Designing an antibody Fv against MJ0944

The site on MJ0944, an uncharacterized protein from Methanocaldococcus jannaschii, scatters a few hydrophobic side chains among many polar and basic ones. A binder must cover the greasy patches while replacing the hydrogen bonds that their polar neighbours make with water.

Target: MLIGILSKKYVKEILELLNEKGELHFSQIHKEIPTHMSSLNRTLNELVKLGLISKRKEDNKQALPKTYYKLTPLGKKALLLYEVEKIIENSKNNQNIIIQIINGKNHNIINAKIVNIHNK

Starting binder: VH: QVQLVQSGAEVKKPGASVKVSCKASGYTLDNDSLNWVRQATGQGLEWMGWIIPSVGDTGYAQKFQGRVTMTRNTSISTAYMELSSLRSEDTAVYYCARLGVVDPDDERDYWGQGTTVTVSS VL: QSVLTQPPSVSAAPGQKVTISCSGSSSLMGGDDLSWYQQLPGTAPKLLIYDISKRASGIPDRFSGSKSGTSATLGITGLQTGDEADYYCGTGDDSNPNKYVFGGGTKLTVL

Co-folded model of the target and the binder:
Amino acid sequence: MLIGILSKKYVKEILELLNEKGELHFSQIHKEIPTHMSSLNRTLNELVKLGLISKRKEDNKQALPKTYYKLTPLGKKALLLYEVEKIIENSKNNQNIIIQIINGKNHNIINAKIVNIHNK
Amino acid sequence: QVQLVQSGAEVKKPGASVKVSCKASGYTLDNDSLNWVRQATGQGLEWMGWIIPSVGDTGYAQKFQGRVTMTRNTSISTAYMELSSLRSEDTAVYYCARLGVVDPDDERDYWGQGTTVTVSS
Amino acid sequence: QSVLTQPPSVSAAPGQKVTISCSGSSSLMGGDDLSWYQQLPGTAPKLLIYDISKRASGIPDRFSGSKSGTSATLGITGLQTGDEADYYCGTGDDSNPNKYVFGGGTKLTVL
Repeated sequence: MLIGILSKKYVKEILELLNEKGELHFSQIHKEIPTHMSSLNRTLNELVKLGLISKRKEDNKQALPKTYYKLTPLGKKALLLYEVEKIIENSKNNQNIIIQIINGKNHNIINAKIVNIHNK
Repeated sequence: QVQLVQSGAEVKKPGASVKVSCKASGYTLDNDSLNWVRQATGQGLEWMGWIIPSVGDTGYAQKFQGRVTMTRNTSISTAYMELSSLRSEDTAVYYCARLGVVDPDDERDYWGQGTTVTVSS
Repeated sequence: QSVLTQPPSVSAAPGQKVTISCSGSSSLMGGDDLSWYQQLPGTAPKLLIYDISKRASGIPDRFSGSKSGTSATLGITGLQTGDEADYYCGTGDDSNPNKYVFGGGTKLTVL
């Protein structure tokens, strides 16, 4: 279940990092994520298996090519769940919050009182 | 099948250096760290450090900082551990290994066969 | 200095069950990456359990792992004479992400 994976330790930080920085190799990710190597490597491989990130190897004919990771379109959409969670938590203060889902358009409109979630 | 094959046994005098190789055959080093672990006769396992062979980044146990250097050759799937200023207490079997599982589709472990290093006068 | 503590030895008869404990600080035991290794005499170590409770490829289900608080447990049921070995726990250190730690080892004797 997607929510289960998105709640795992460091998954949010990894997805946000790749969304911000684009494509990174393992050591660049590890410099930003405070967990030990085997845990990070396992988490990255789980995210690849679930299709939230993708990996590619350098095509440089080395026996030990670098491997790079980037956010997939599904992974980018999955980041919206973190934003929805934040909005729901902020509604605890009895504020009027309107969530609009706009189908198929190039418009993403978000302000302090109104959230539009792009849905197709 | 993936194997880690290490270089042969070494006999060294105190103050010398030793360099142990670890060659991966097959495909296992997909950004995985490769660890070096030693074990003196009748003793437990002692972690020495890791290298990420694809990029060359390393991390060393504090006990070995300044005496250990881990490197690799990107043209072949081979990593190296060099330990300098050898003492008699460095007599041990030295292993290269992948510790734990890092790929959910590959739940195998990988340990080299071990390299015996003897330090004697 | 981070330490994983194991009993130095345990013993049990063939067919019985044995448990081996591994305990440490919250920084060592707080993660989900604790592993157990078996070392038969004269051989390299072999992974039994990873991620606390998951069996490596080819490991029979009579080997099990669990963790509660800062203590992890390897369980072995239906003991066989071939299970006589040294057993190590190992894990990364969340307070020092570049560090890995092994327990001191437990010698299992099958009587």

All structures and binding effects here are predicted by computation, not measured in a laboratory. Binder residues are marked VH or VL and numbered sequentially along each chain; unmarked residues belong to the target.

1. Problem: VH Asp30, which salt-bridges Lys57 and hydrogen-bonds Thr67, changes to Ser, and VH Pro53, against Leu64, to Phe. How does the interaction respond? Solution: It is predicted to diminish, so the starting design stays. No reliable pose emerges to explain why.

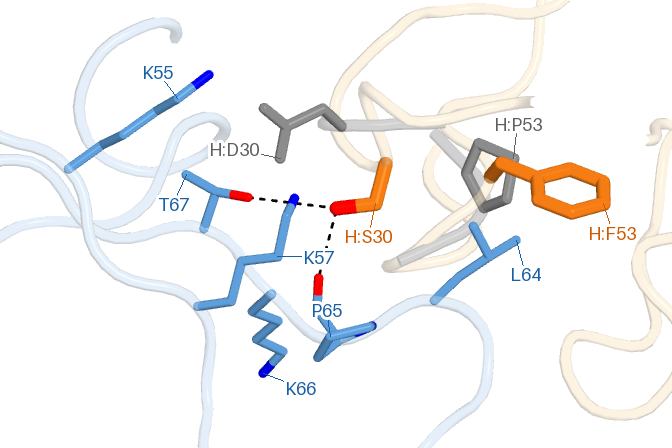
VH Asp30 to Ser and VH Pro53 to Phe near Lys57 and Leu64, with old side chains gray, new ones orange and target residues blue. Here and below, any dashes link polar atoms that lie close in one sampled model; a bond that most other predictions lack is treated as absent in the text.

2. Problem: VH Asn31, touching Phe26, Asn41 and Thr67, changes to Asp; VH Pro104, on Asn45, to Asp; and VL Lys99, without steady contact, to Arg. What would you anticipate? Solution: A predicted decline. The pose is too uncertain to implicate any one change.

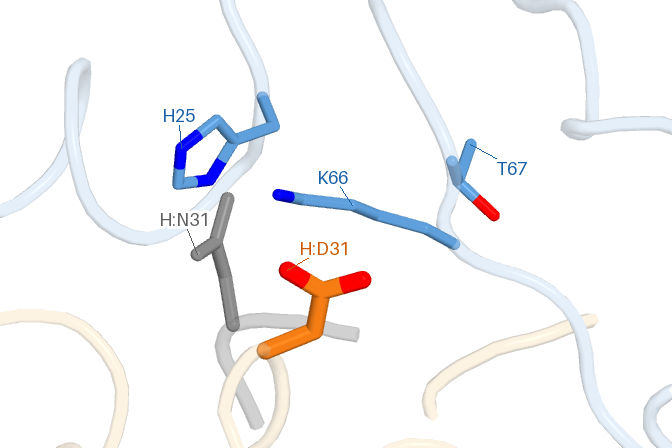
VH Asn31 to Asp near His25, Lys66 and Thr67, with the old binder superimposed.

3. Problem: Would VH Asn31 to Asp alone, at that same contact, bind better or worse? Solution: Better, by prediction, and it becomes the running best. VH Asp31 keeps only Thr67, while VH Ser54 gains Lys66 and packing around Arg42 rearranges. Negative charge may suit this basic neighbourhood, and round 2 probably suffered from its other changes.

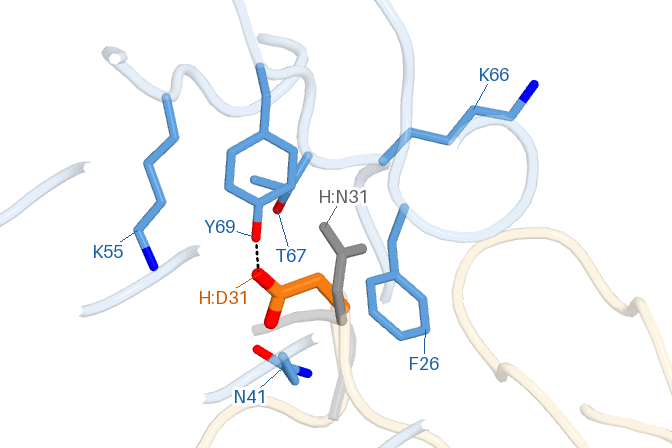
VH Asn31 to Asp near Phe26, Lys66 and Thr67.

4. Problem: VH Asp30 pairs with Lys57, and VH Val102 contacts Asn41 and Asn45. Do VH Asp30 to Ser and VH Val102 to Tyr make the binder stickier? Solution: Yes, it is modelled as stickier, and both carry forward. In a shifted pose, VH Ser30 grazes Leu64 and Pro65, while VH Tyr102 adds packing on Phe26 and a backbone hydrogen bond to Asn41. These may outweigh the lost salt bridge.

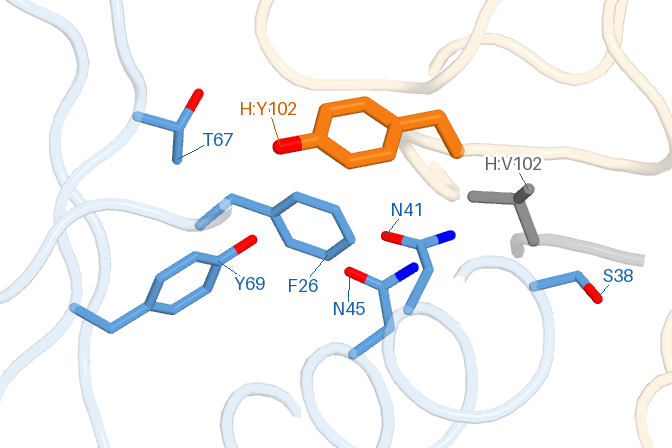
VH Val102 to Tyr near Phe26, Asn41 and Asn45.

5. Problem: VH Thr28, against Ala63 and Pro65, changes to Trp, and VL Tyr100, against His36, to Ser. Is binding tighter? Solution: No, it is computed to be looser. The pose moves, the tryptophan meets Leu64, and the serine, probably too short, loses His36.

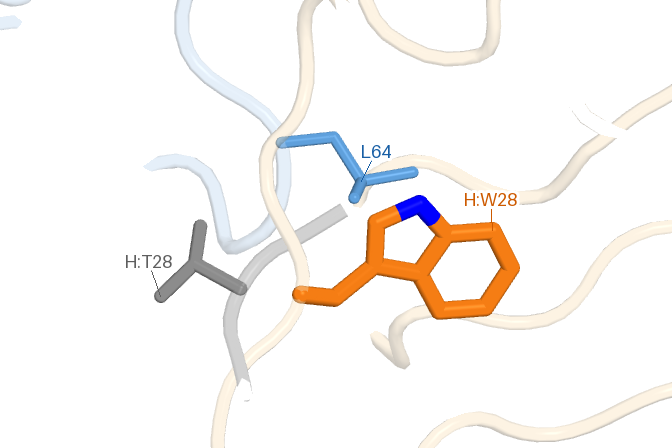
VH Thr28 to Trp near Leu64, with the old binder superimposed.

6. Problem: VH Trp50, covering His30, His36 and Met37, changes to Asn, and VL Tyr100, on His36, to Leu. How is the interaction altered? Solution: It is predicted to weaken. The leucine retains His36 as the binder shifts, but the asparagine only brushes Met37, suggesting that the broad ring is missed.

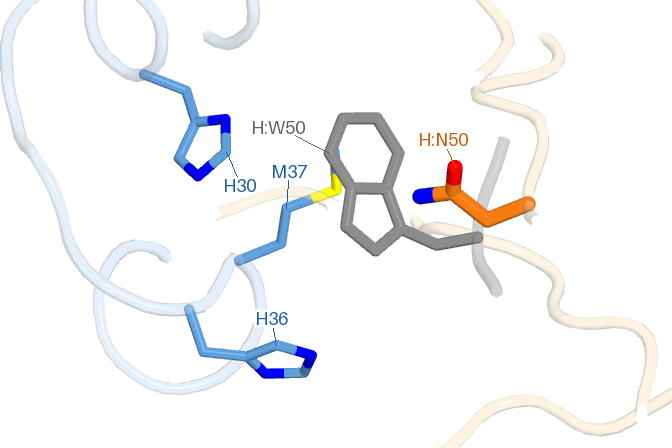
VH Trp50 to Asn near His30, His36 and Met37.

7. Problem: VH Tyr102, contacting Phe26, Asn41 and Asn45, changes to Leu, as does VL Pro97, on Pro34. What outcome would you expect? Solution: A large predicted decline. VL Leu97 spreads across Pro34, Thr35 and His36. VH Leu102 gains Ser38 and Arg42 but loses Phe26 and the hydrogen bond to Asn41, possibly a poor trade.

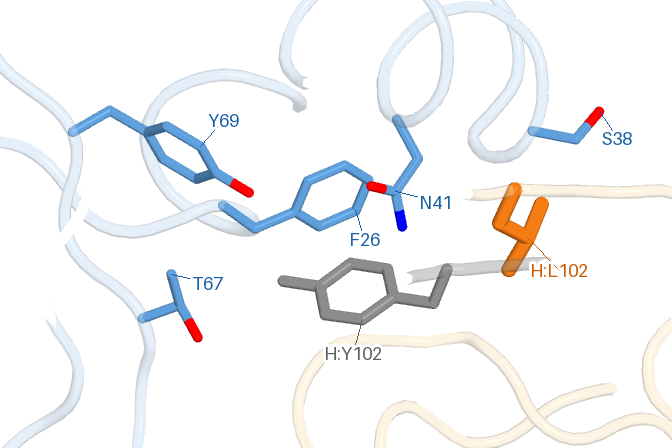
VH Tyr102 to Leu near Phe26, Ser38 and Asn41.

8. Problem: VL Gly31, whose backbone bonds to Arg42, changes to Thr; VL Asp51, against Arg42, to Asn; and VL Ser95, hydrogen-bonded to Lys9, to Met. Better or worse than the running best? Solution: Far worse, by prediction. The threonine skims Ser39, the asparagine stays on Arg42, and the methionine finds no steady partner. Removing hydrogen bonds and negative charge beside basic residues is the likely cost.

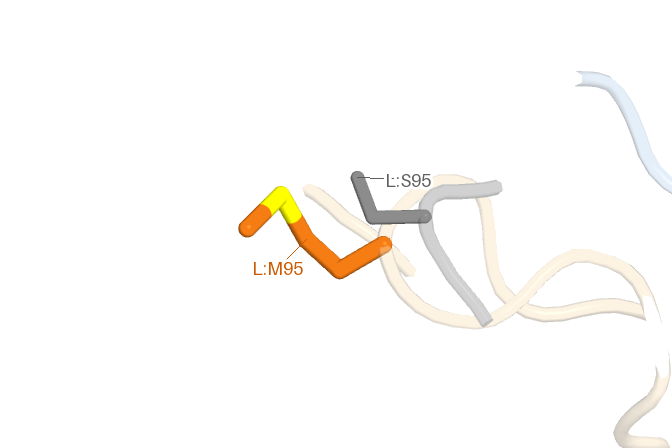
VL Ser95 to Met, with the old binder superimposed and no target residue close enough to draw.

9. Problem: VH Ser33, on Met37, changes to Tyr; VL Asp33, hydrogen-bonded to Ser38 and Ser39, to Gln; and VL Lys99, grazing His36, to Glu. Is the binder stickier? Solution: No, it is modelled as less sticky. The pose shifts, the tyrosine adds Phe26, and the glutamate's backbone bonds to His36. The glutamine holds only Ser39, so losing Ser38 may contribute.

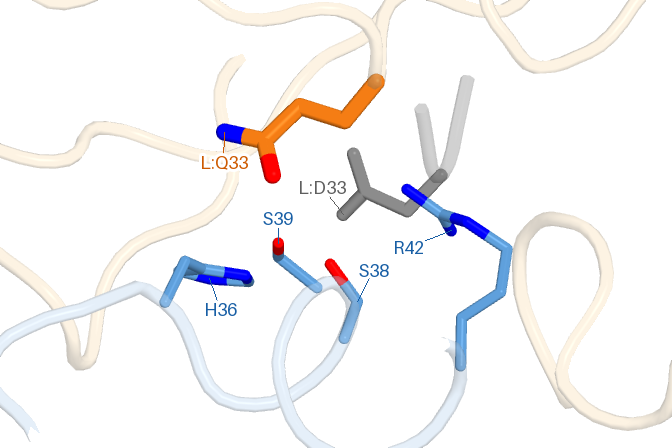
VL Asp33 to Gln near Ser38, Ser39 and Arg42.

10. Problem: VH Leu29, on Leu64, changes to Ser; VL Asp94, salt-bridged to Lys9 and bonded through its backbone to Tyr10 and Thr35, to Ser; and VL Asn96, brushing Pro34, Thr35 and His36, to Val. Does this bind more tightly? Solution: No, predicted binding is far looser. Lost packing and charge pairing are plausible causes, but there is no dependable pose to check.

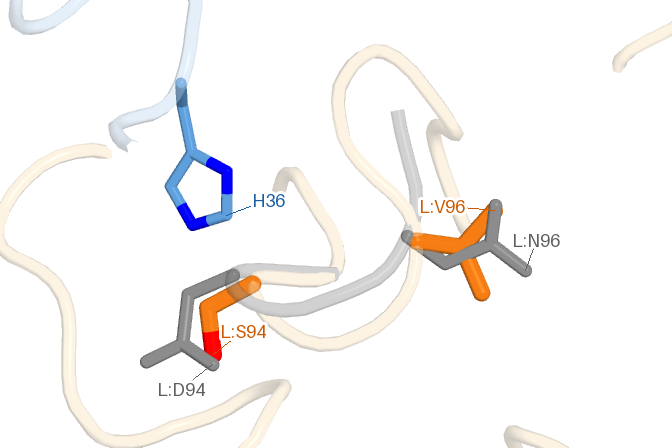
VL Asp94 to Ser and VL Asn96 to Val near His36, with the old binder superimposed.

11. Problem: VH Leu29, on Leu64, changes to Ser, and VH Tyr102, contacting Phe26, Asn41 and Asn45, to Thr. What happens to the interaction? Solution: It is predicted to diminish greatly. In a shifted pose, the serine has no steady contact, and the threonine lies against Ser38, Asn41 and Arg42 but hydrogen-bonds only Asn45. Both smaller side chains probably give up useful hydrophobic contact.

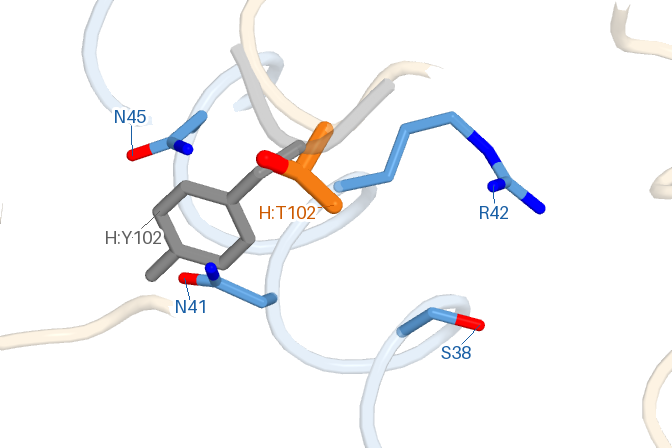
VH Tyr102 to Thr near Ser38, Asn41 and Arg42, with the old binder superimposed.

12. Problem: VH Ser33, on Met37, changes to Phe; VH Trp50, over His30, His36 and Met37, to Ser; and VL Tyr100, on His36, to Thr. What would you anticipate? Solution: A steep computed decline. The binder moves, the phenylalanine adds Phe26, and the threonine hydrogen-bonds His36, but the serine hardly reaches Met37. A neighbouring ring apparently cannot replace those removed.

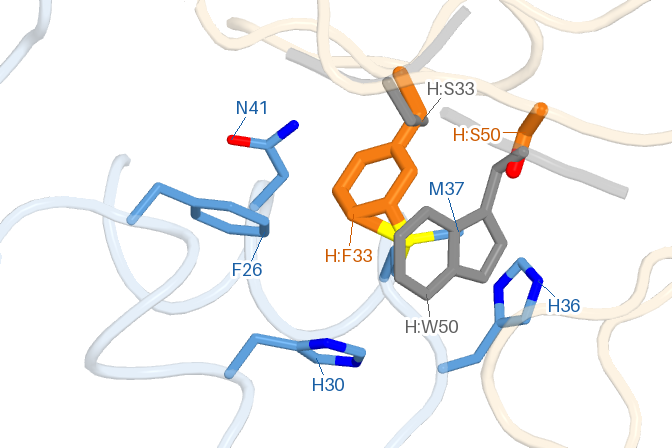
VH Trp50 to Ser and VH Ser33 to Phe near Phe26, His36 and Met37.

13. Problem: VH Tyr102, contacting Phe26, Asn41 and Asn45, changes to Asn; VL Asp93, bonded backbone to backbone with His36, to Tyr; and VL Asn96, brushing Pro34, Thr35 and His36, to Ser. Is binding better or worse? Solution: Better, by prediction, and all three carry forward. The pose shifts, and the new VL residues make little or no contact. VH Asn102 leaves Phe26 but packs against Ser38, hydrogen-bonds Asn41 through its side chain, and bonds to Arg42 and Asn45 through its backbone. A compact amide plausibly suits this polar helix, though its effect is not isolated.

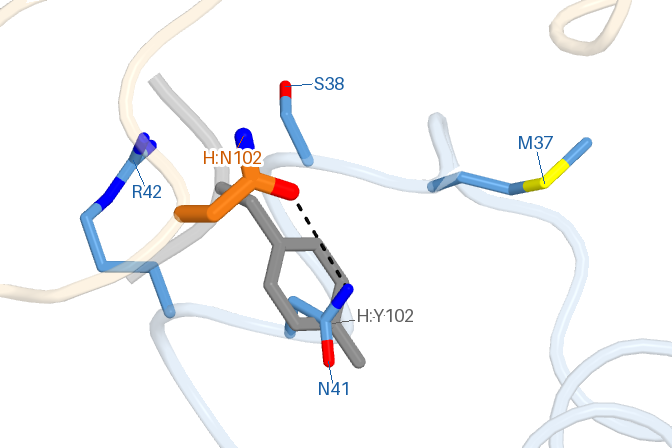
VH Tyr102 to Asn near Ser38, Asn41 and Arg42, with the old binder superimposed.

14. Problem: VH Leu29 rests on Leu64. Does VH Leu29 to Tyr make the binder stickier? Solution: No, it is modelled as slightly less sticky. The tyrosine still meets Leu64, and contacts elsewhere are both gained and lost, leaving no clear explanation.

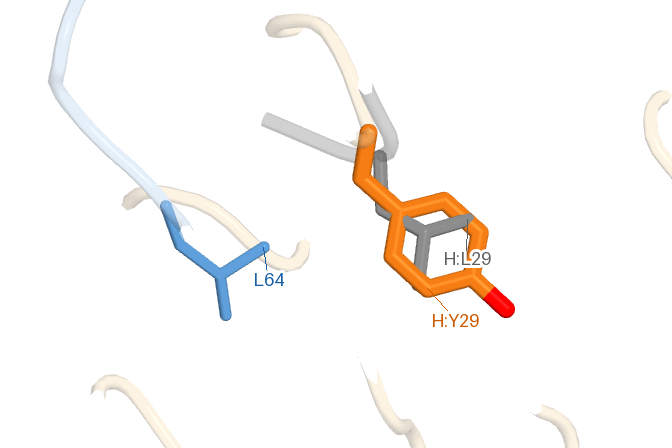
VH Leu29 to Tyr near Leu64.

15. Problem: VH Ser30, touching Leu64 and bonded to the Pro65 backbone, changes to Asp; VH Asn102, bonded to Asn41, Arg42 and Asn45, to Val; and VH Asp106, without steady contact, to Gly. Is binding tighter? Solution: No, it is computed to be much looser. The pose moves, the Lys57 salt bridge returns, and the glycine grazes Lys49. The valine merely rests on Asn45, so the bridge probably cannot repay the lost hydrogen bonds.

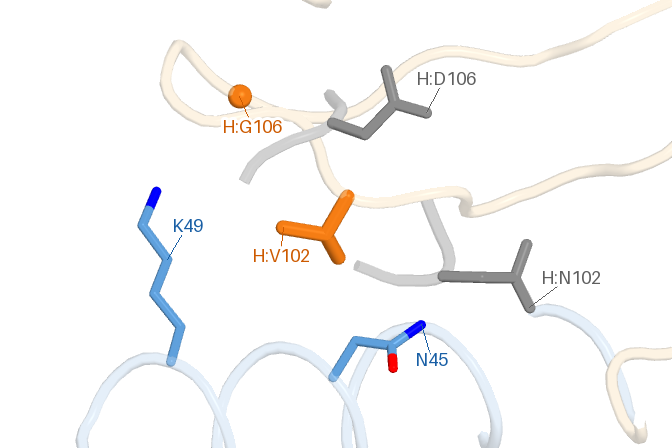
VH Asn102 to Val and VH Asp106 to Gly near Asn45 and Lys49, with the old binder superimposed.

16. Problem: VH Ser54, against Lys66, changes to His, and VH Asn102, bonded to Asn41, Arg42 and Asn45, to Gln. How is the interaction altered? Solution: It is predicted to weaken sharply. Either larger side chain might crowd the interface, but without a reliable pose this remains a guess.

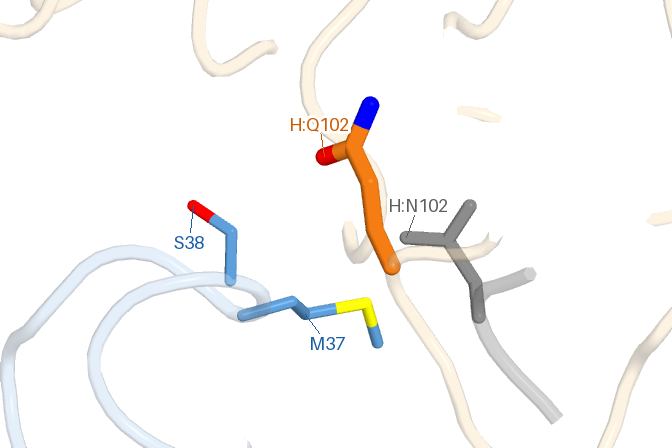
VH Asn102 to Gln near Met37 and Ser38, with the old binder superimposed.

The overall best comes from round 13: VH: QVQLVQSGAEVKKPGASVKVSCKASGYTLSDDSLNWVRQATGQGLEWMGWIIPSVGDTGYAQKFQGRVTMTRNTSISTAYMELSSLRSEDTAVYYCARLGVNDPDDERDYWGQGTTVTVSS VL: QSVLTQPPSVSAAPGQKVTISCSGSSSLMGGDDLSWYQQLPGTAPKLLIYDISKRASGIPDRFSGSKSGTSATLGITGLQTGDEADYYCGTGYDSSPNKYVFGGGTKLTVL

It differs from the start by VH Ser30, VH Asp31, VH Asn102, VL Tyr93 and VL Ser96. It is predicted to bind far better, with moderate confidence in the modelled interface.

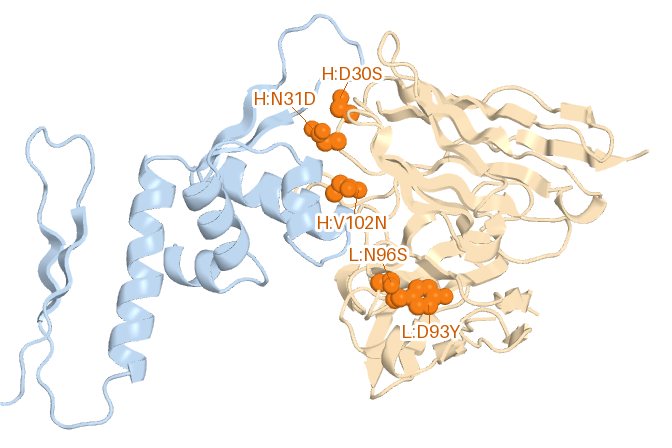
The final complex, with the target pale blue, the binder pale orange and changed side chains as orange spheres.

The predictions favor hydrogen bonding along the target's polar helix, best supplied by Asn at VH 102. Both residues carried forward there, Tyr and Asn, hydrogen-bond Asn41, whereas Val, Leu and Thr do not, although each was tested alongside other changes. Asp at VH 31, beside Thr67, is the only improvement shown in isolation, and a small hydroxyl at VH 30 appears to suit the Pro65 backbone.

They also favor keeping hydrophobic cover, with VH Trp50 on Met37 and VH Leu29 on Leu64, and keeping the acidic and polar VL residues that face Lys9, His36 and Arg42. Changes to avoid, judging mostly from combined rounds, include shrinking VH Trp50, VH Leu29 or VL Tyr100, neutralizing VL Asp33, VL Asp51 or VL Asp94, and adding bulk at VH 53 or VH 54.